Designing a nanobody against YceD

The target is the large ribosomal RNA subunit accumulation protein YceD, from Gammaproteobacteria.

Target sequence: MDELPEYIYPARLAGQGRRLRGLMRLANMARLAEWIETRDGSVAVEAAFFDTDEGLHRAHGEVSGTLTVRCQRCMEPMELPVRSGLKLQFVEEASKIEPEDDYEIVRMTRGPTSLLEVIEDELILALPMAPMHPEGRCSATSTTQSSKSPLAEASEPLRGH

Starting nanobody, numbered sequentially along the chain: QVQLVESGGGLVQPGGSLRLSCAASGFTFSSYSMGWFRQDPGKEREFVAALVVRRNITAYADSVKGRFTISRDNAKNTLYLQMNNPKPEDTAVYYCARSSGTRVLRGLRDVEYWGQGTQVTVSS

Predicted complex (target, then binder):
């Protein structure tokens, strides 16, 4: 799949009924980088842009991929699959419109709109506050126990972060 | 000129309650994600809670979930943090924060404007 542009004109895409489908690289996501272990790879993005009968600029789509994060139980890297739906409404910068029907508001400035920032936000929102391997998938030598009472069961030093 | 002015800090006993306010001006209040961060001396500010306009949700740090509640009053242009059952480790300067738009507020790089802060002290 081709790499998607970092910047778009959502009102133009919506008026044209355009569909975008492609990749966005994690290496370009500086805010997400604070929360993930590696910036290698990309996420897949699909978005269908459209205007409503009332002239609203909207998009429906999906972001999917796999992030590498740190398990908070064993402190080792873990893969976190992400599959998140997009329901976006693009509004002018000064608009006082509030979200409706589960639509998320994205403000358009005078220039192009950052698709990268929209997707980066989606990924940050998809991160759990305390990611953990599924039960039984942590390393035995680095295991803190489940979320119940790790202190009572910690017999070996926790490695790393 | 964006202004964020916190108030309502002070001394509170463990198990009590306190409500912080952030009066906002200079922008369309309901259109921006806003939240609260806090800071111990010598440490970086840390996320506490946010209203994320893009997704119309509230988000909380694990350490305060179930005890603190973020809310806002759009008619008064005021953001609130209700602090129930505070603990000594909640002692900090609390900062009101606004994003550059509807985007997420989770880390320091997400914040465009800060208030000056209000001290909350939870007696031990």
């Amino acid at each position: 799949m081709d790499e998607l542009p970092e910047y778009i004109y959502p009102a133009r895409l919506a008026g044209q009924g355009r569909r975008l489908r492609g990749l966005m690289r994690l290496a370009n996501m500086a805010r997400l980088a604070e929360w993930i272990e590696t910036r290698d790879g990309s996420v897949a993005v699909e978005a269908a842009f459209f205007d409503t009968d009332e002239g609203l600029h909207r998009a429906h789509g999906e972001v999917s991929g796999t992030l590498t994060v740190r398990c908070q139980r064993c402190m080792e890297p873990m893969e976190l699959p992400v599959r998140s739906g997009l329901k976006l409404q693009f509004v002018e910068e000064a608009s006082k419109i509030e979200p409706e029907d589960d639509y998320e508001i994205v403000r358009m400035t005078r220039g192009p709109t950052s698709l990268l920032e929209v997707i980066e936000d989606e990924l940050i929102l998809a991160l759990p506050m305390a990611p953990m391997h599924p039960e039984g998938r942590c390393s035995a030598t680095s295991t803190t126990q489940s979320s119940k009472s790790p202190l009572a069961e910690a017999s070996e030093p926790l490695r790393g972060h | 000129q964006v202004q964020l002015v916190e108030s309502g800090g002070g001394l509170v006993q463990p198990g009590g309650s306190l409500r912080l306010s952030c009066a906002a001006s200079g922008f369309t209040f309901s259109s921006y994600s806003m939240g609260w961060f806090r800071q111990d001396p010598g440490k970086e500010r840390e996320f506490v809670a946010a209203l994320v306009v893009r997704r119309n949700i509230t988000a909380y740090a694990d350490s305060v979930k179930g005890r603190f509640t973020i809310s806002r009053d759009n008619a008064k242009n005021t953001l609130y943090l209700q602090m129930n059952n505070p603990k000594p480790e909640d002692t900090a300067v609390y900062y009101c924060a606004r994003s550059s738009g509807t985007r997420v507020l989770r880390g320091l790089r997400d914040v465009e404007y800060w208030g000056q802060g209000t001290q909350v002290t939870v007696s031990s």

All structures and outcomes here are predictions from a structural model, plausible but not verified by measurement.

Q: In the nanobody's CDR1, S31 hydrogen-bonds to the target's R107 and S95 backbone. What does S31→I do?

A: Predicted binding is weaker. Isoleucine only grazes those residues, probably because it has no hydroxyl to offer them. The starting design remains the parent, the design each candidate is built from and compared with.

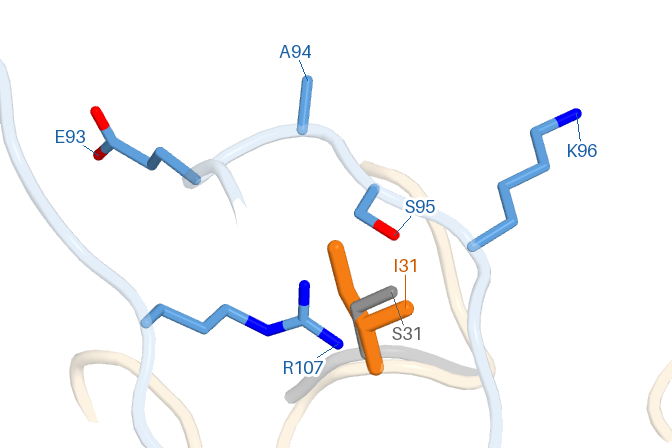
S31→I near target S95 and R107, with the old side chain gray, the new one orange and target residues blue. Each close-up shows one of several predicted models, with close polar atoms joined by dashes; a bond that most other predictions lack is treated as absent in the text.

Q: V104 in CDR3 rests against the target's D121, I124 and L125. What follows from V104→A?

A: The mutation is expected to reduce affinity sharply, and no reliable complex emerges. Alanine is probably too small to cover this largely hydrophobic helical patch.

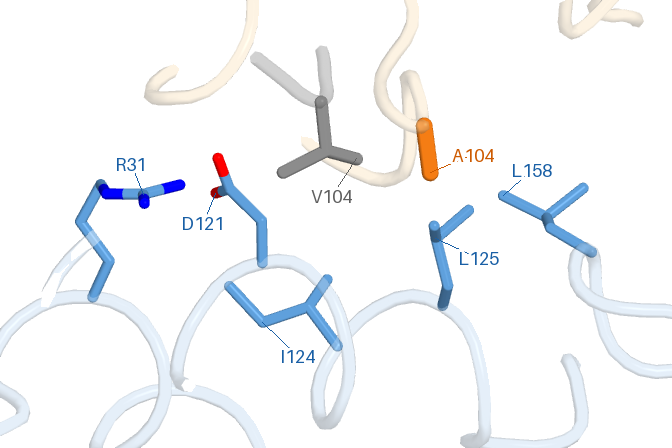
V104→A beside target D121, I124 and L125.

Q: CDR3's R109 leans on the target's E34. What if it changes along with that valine, in V104→A + R109→K?

A: Predicted binding is again far weaker, with no dependable pose. V104→A does this alone, so we learn only that lysine does not compensate.

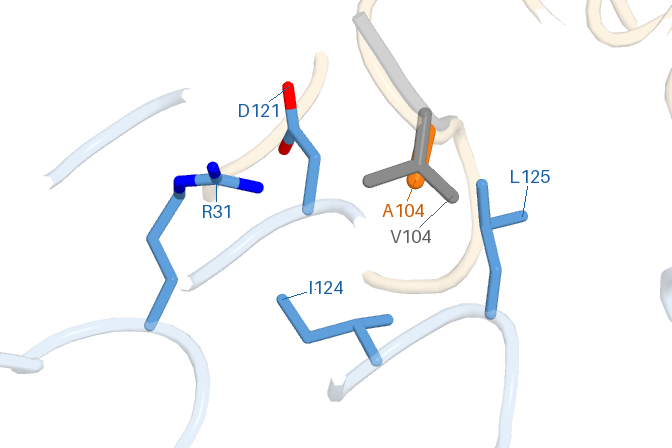
V104→A with target R31, D121, I124 and L125.

Q: Arginine can also donate hydrogen bonds. How does S31→R fare at serine's site by target S95 and R107?

A: Expected affinity falls steeply, and the nanobody's placement becomes uncertain. A positive charge may be repelled by the target's R107 and nearby K96.

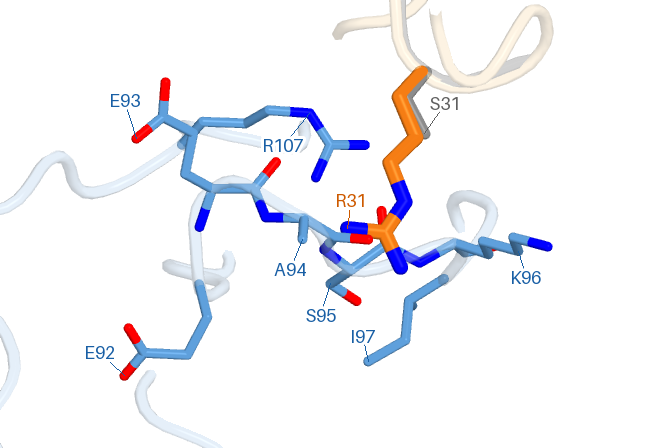
S31→R laid onto the parent's pose, near target S95, K96 and R107.

Q: CDR2's N56 contacts the target's P99, while CDR3's T102 touches target I105 and hydrogen-bonds to its backbone. What about N56→G + T102→S?

A: The pair is expected to reduce affinity. Glycine makes no lasting contact, and serine keeps the hydrogen bond without the packing. The pose shifts, adding contacts elsewhere but costing binder R54 its backbone bonds to target I105 and V118. Either mutation could be responsible.

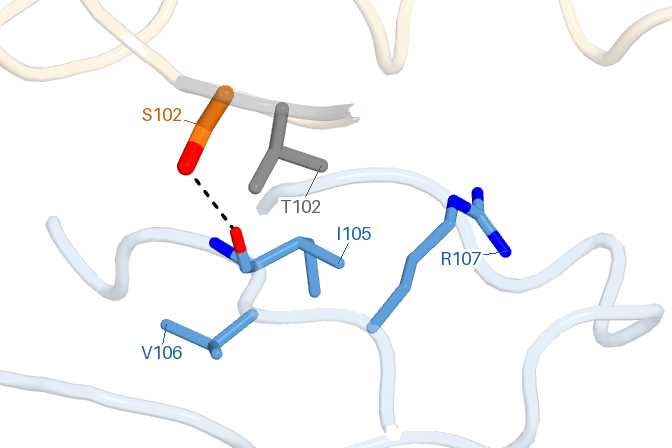
T102→S beside target I105, V106 and R107.

Q: R55 in CDR2 forms salt bridges with the target's E104 and E122 and lies against L125. What happens with R55→G?

A: Predicted binding is much weaker, and no convincing arrangement is found. Losing the charge that complements those glutamates is a likely cause.

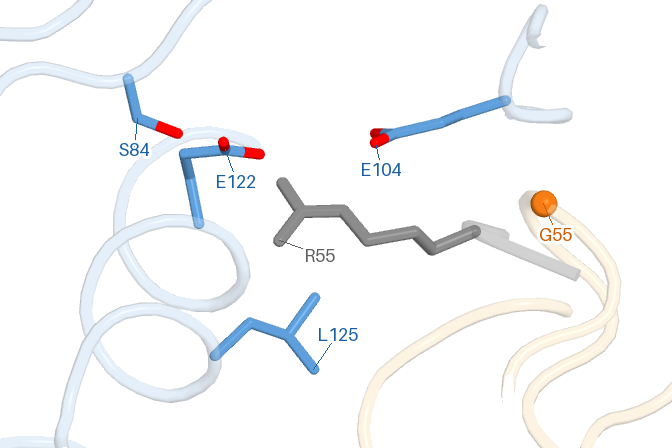
R55→G laid onto the parent's pose, near target E104, E122 and L125.

Q: And R55→T, which puts a small polar side chain by the same glutamates?

A: This too is expected to reduce affinity greatly, leaving no trustworthy pose. Both results suggest a need for arginine's reach and charge.

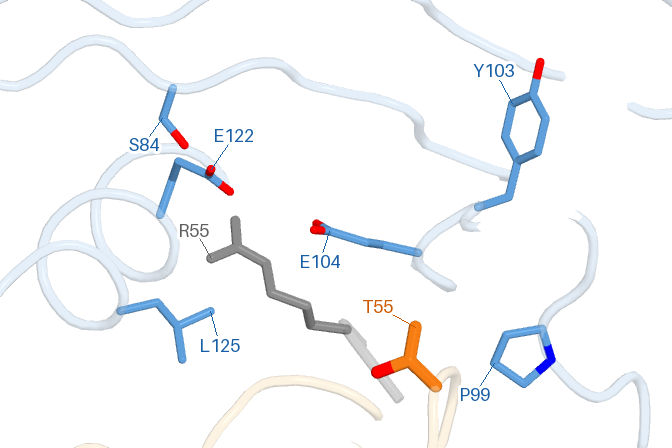
R55→T laid onto the parent's pose, near target E104, E122 and L125.

Q: Binder S31 bonds to target S95 and R107, whereas CDR3's S100 has no regular partner. What comes of S31→Y + S100→E?

A: Predicted binding is stronger, and this candidate becomes the parent. Tyrosine hydrogen-bonds to the target's A94 and S95 backbone and sits against A94 and R107. The pose shifts, and binder N56 leaves target P99. An uncharged ring with a hydroxyl plausibly suits this site, but binder E100, though it makes no steady contact, may also contribute.

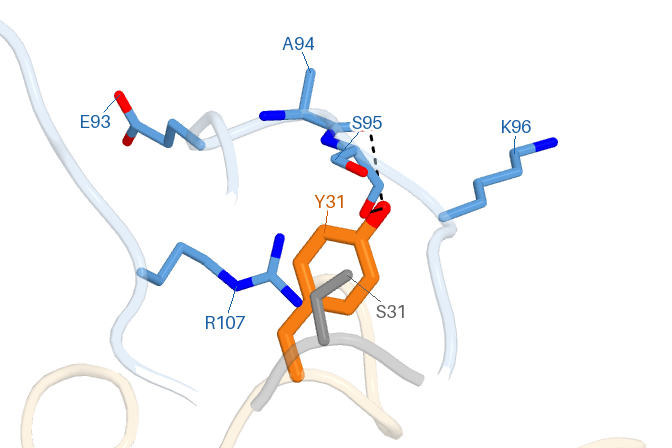
S31→Y among target A94, S95, K96 and R107.

Q: CDR3's R106 lies against the target's W35, I124 and M129 and hydrogen-bonds to the backbone of I124, L127 and P128. What does R106→Y bring?

A: A large drop in predicted affinity. Tyrosine retains only the contact with target I124, and the shifted pose breaks binder R54's bond to target I105. A lone hydroxyl probably cannot replace a guanidinium group that serves several backbone carbonyls.

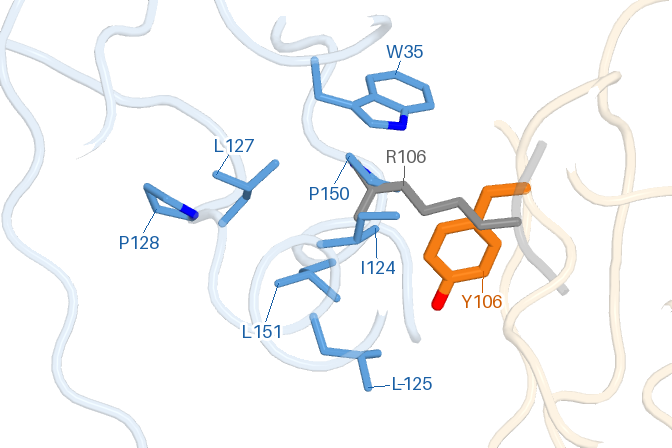
R106→Y near target W35, I124, L127 and P128.

Q: The parent's Y31 engages target A94, S95 and R107. What is the effect of Y31→R?

A: Predicted binding is far weaker, without a credible complex. This echoes S31→R and fits the same charge repulsion.

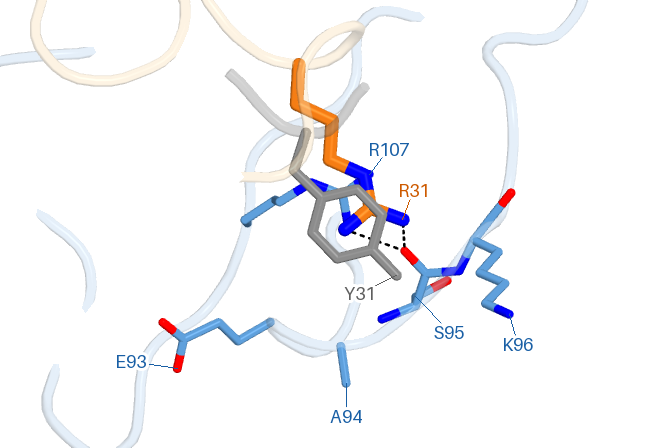
Y31→R near target A94, S95, K96 and R107.

Q: CDR2's I57 just brushes the target's L125, and CDR3's D110 forms a salt bridge with the target's R31. How does I57→F + D110→G do?

A: It is expected to reduce affinity considerably. Phenylalanine finds no steady partner, and glycine hardly reaches target R31. Some packing appears elsewhere, but binder R54 loses its links to target V118 and E122. The missing D110 salt bridge is a plausible cause, though neither mutation is tested alone.

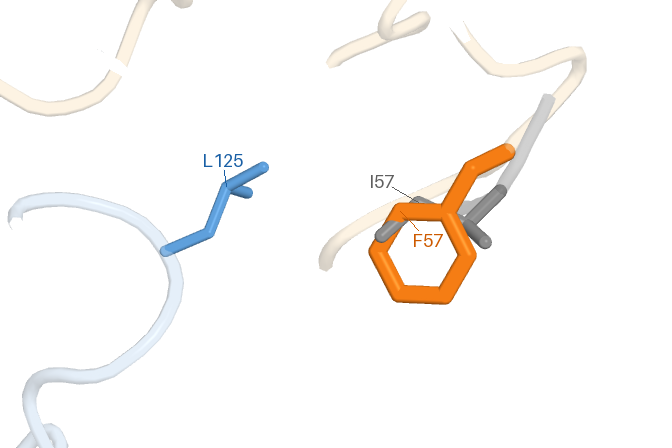
I57→F near target L125.

Q: Binder Y31 meets target A94, S95 and R107, while CDR3's G107 skims target E34 and W35. What about Y31→K + G107→F?

A: Predicted binding weakens greatly, and the model settles on no clear pose. Lysine may be repelled as arginine seems to be, or phenylalanine may crowd the target's helix.

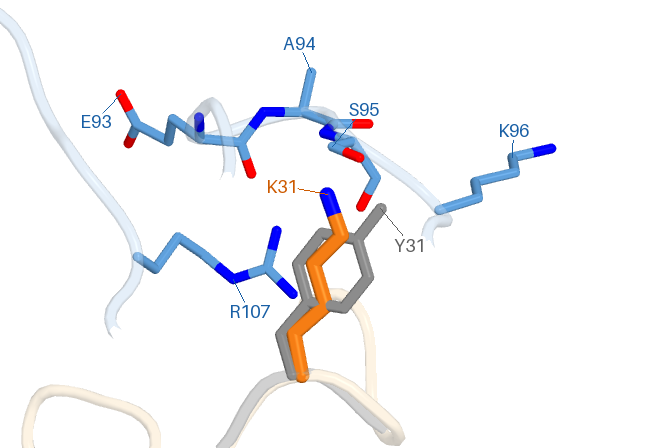
Y31→K laid onto the parent's pose, near target A94, K96 and R107.

Q: CDR2's R54 forms salt bridges with target E104, D121 and E122, and hydrogen-bonds to the backbone of I105 and V118. What does R54→G change?

A: Predicted binding is weaker. Glycine makes only glancing contacts around target E104, and in the shifted pose binder T102 loses its bond to target I105. The acidic cluster probably misses its positive partner.

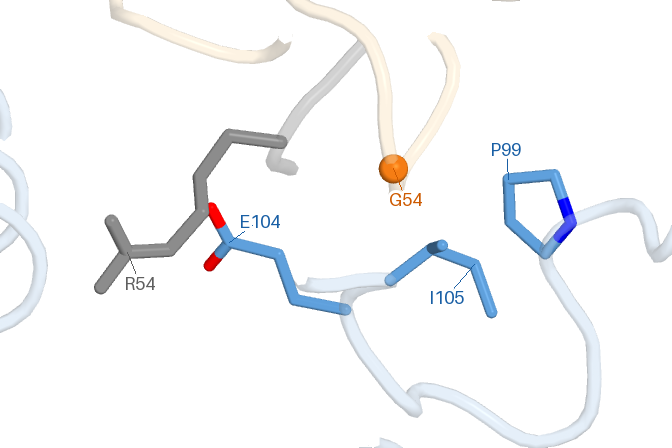
R54→G near target P99, E104 and I105, with the parent laid onto the new pose.

Q: What if histidine faces those same acids, in R54→H?

A: This is also expected to reduce affinity. Histidine hydrogen-bonds to target E104 and keeps the backbone pairing with I105, but forms no salt bridges, probably being too short and mostly neutral. As the pose shifts, binder T102 loses its bond to target I105, and binder V104 leaves target I124.

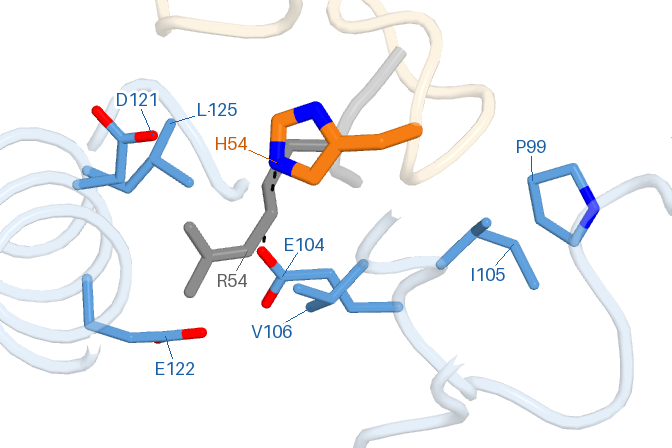
R54→H among target E104, I105, D121 and E122.

Q: Binder I57 has only its faint contact with target L125. What does I57→T do?

A: It is expected to enhance affinity, and it joins Y31 and E100 in the parent. Threonine has no steady target contact. The pose shifts, bringing binder V52 onto target L125 and binder N56 back to P99, while bonds to the target's S95 and I105 backbone, from Y31 and T102, disappear. Those gains also accompany I57→F + D110→G, so the contacts do not readily explain the improvement.

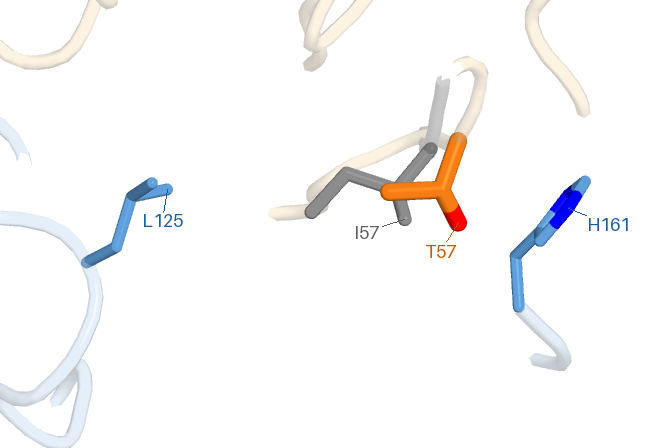
I57→T near target L125 and H161.

Q: Binder Y31 now engages target A94 and R107, and CDR2's T58 has no consistent contact. What follows from Y31→D + T58→P?

A: Predicted binding is much weaker, with no reliable placement. Aspartate gives up the ring's packing, and proline may distort the nanobody's backbone; the two effects cannot be separated.

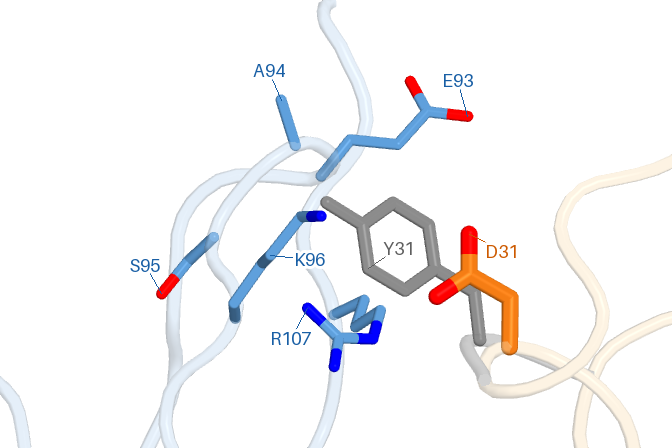
Y31→D near target A94, S95, K96 and R107.

Q: Binder R54 still bridges target E104, D121 and E122. CDR3's R103 forms a salt bridge with target E117, but also lies against the like-charged target R31. What about R54→K + R103→M?

A: Expected affinity drops sharply, and no well-defined complex remains. Lysine keeps the charge but has fewer hydrogen-bonding options, while methionine removes the salt bridge along with any repulsion. Either could matter.

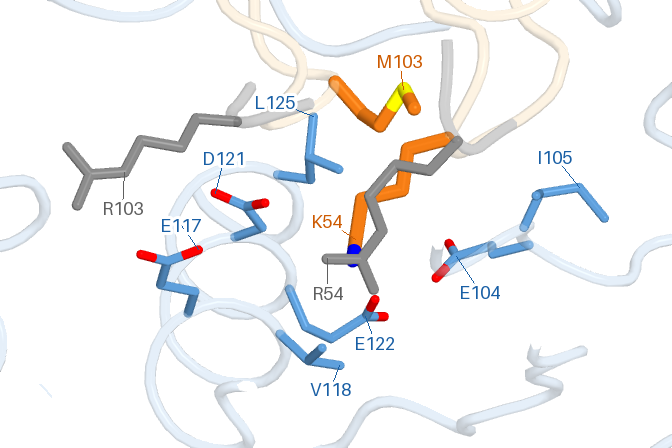
R54→K + R103→M near target E104, E117, D121 and E122.

The best design carries S31→Y + I57→T + S100→E. Its predicted binding is far stronger than the starting nanobody's, and its interface is modelled with confidence.

Final sequence: QVQLVESGGGLVQPGGSLRLSCAASGFTFSYYSMGWFRQDPGKEREFVAALVVRRNTTAYADSVKGRFTISRDNAKNTLYLQMNNPKPEDTAVYYCARSEGTRVLRGLRDVEYWGQGTQVTVSS

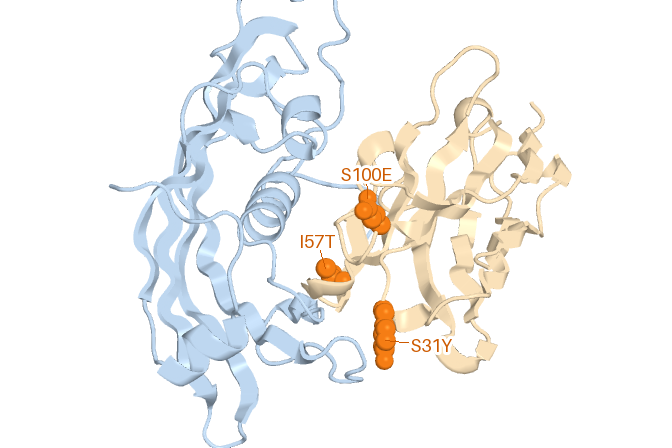
The final complex, with the target pale blue, the nanobody pale orange and the mutated side chains as orange spheres.

What does this target want? The predictions favor arginines at binder positions 54 and 55, facing the acidic patch of target E104, D121 and E122. They favor valine at binder 104, covering target I124 and L125, and arginine at binder 106, bonding to the target backbone from I124 to P128. Binder R103 and D110, paired with target E117 and R31, seem worth keeping, although each is changed only alongside another mutation.

At the edges, the favored design has tyrosine at binder 31, against target A94 and R107, introduced together with glutamate at binder 100, and threonine at binder 57. The predictions argue against a positive charge at binder 31, against shrinking V104, and against trading R54, R55 or R106 for uncharged side chains.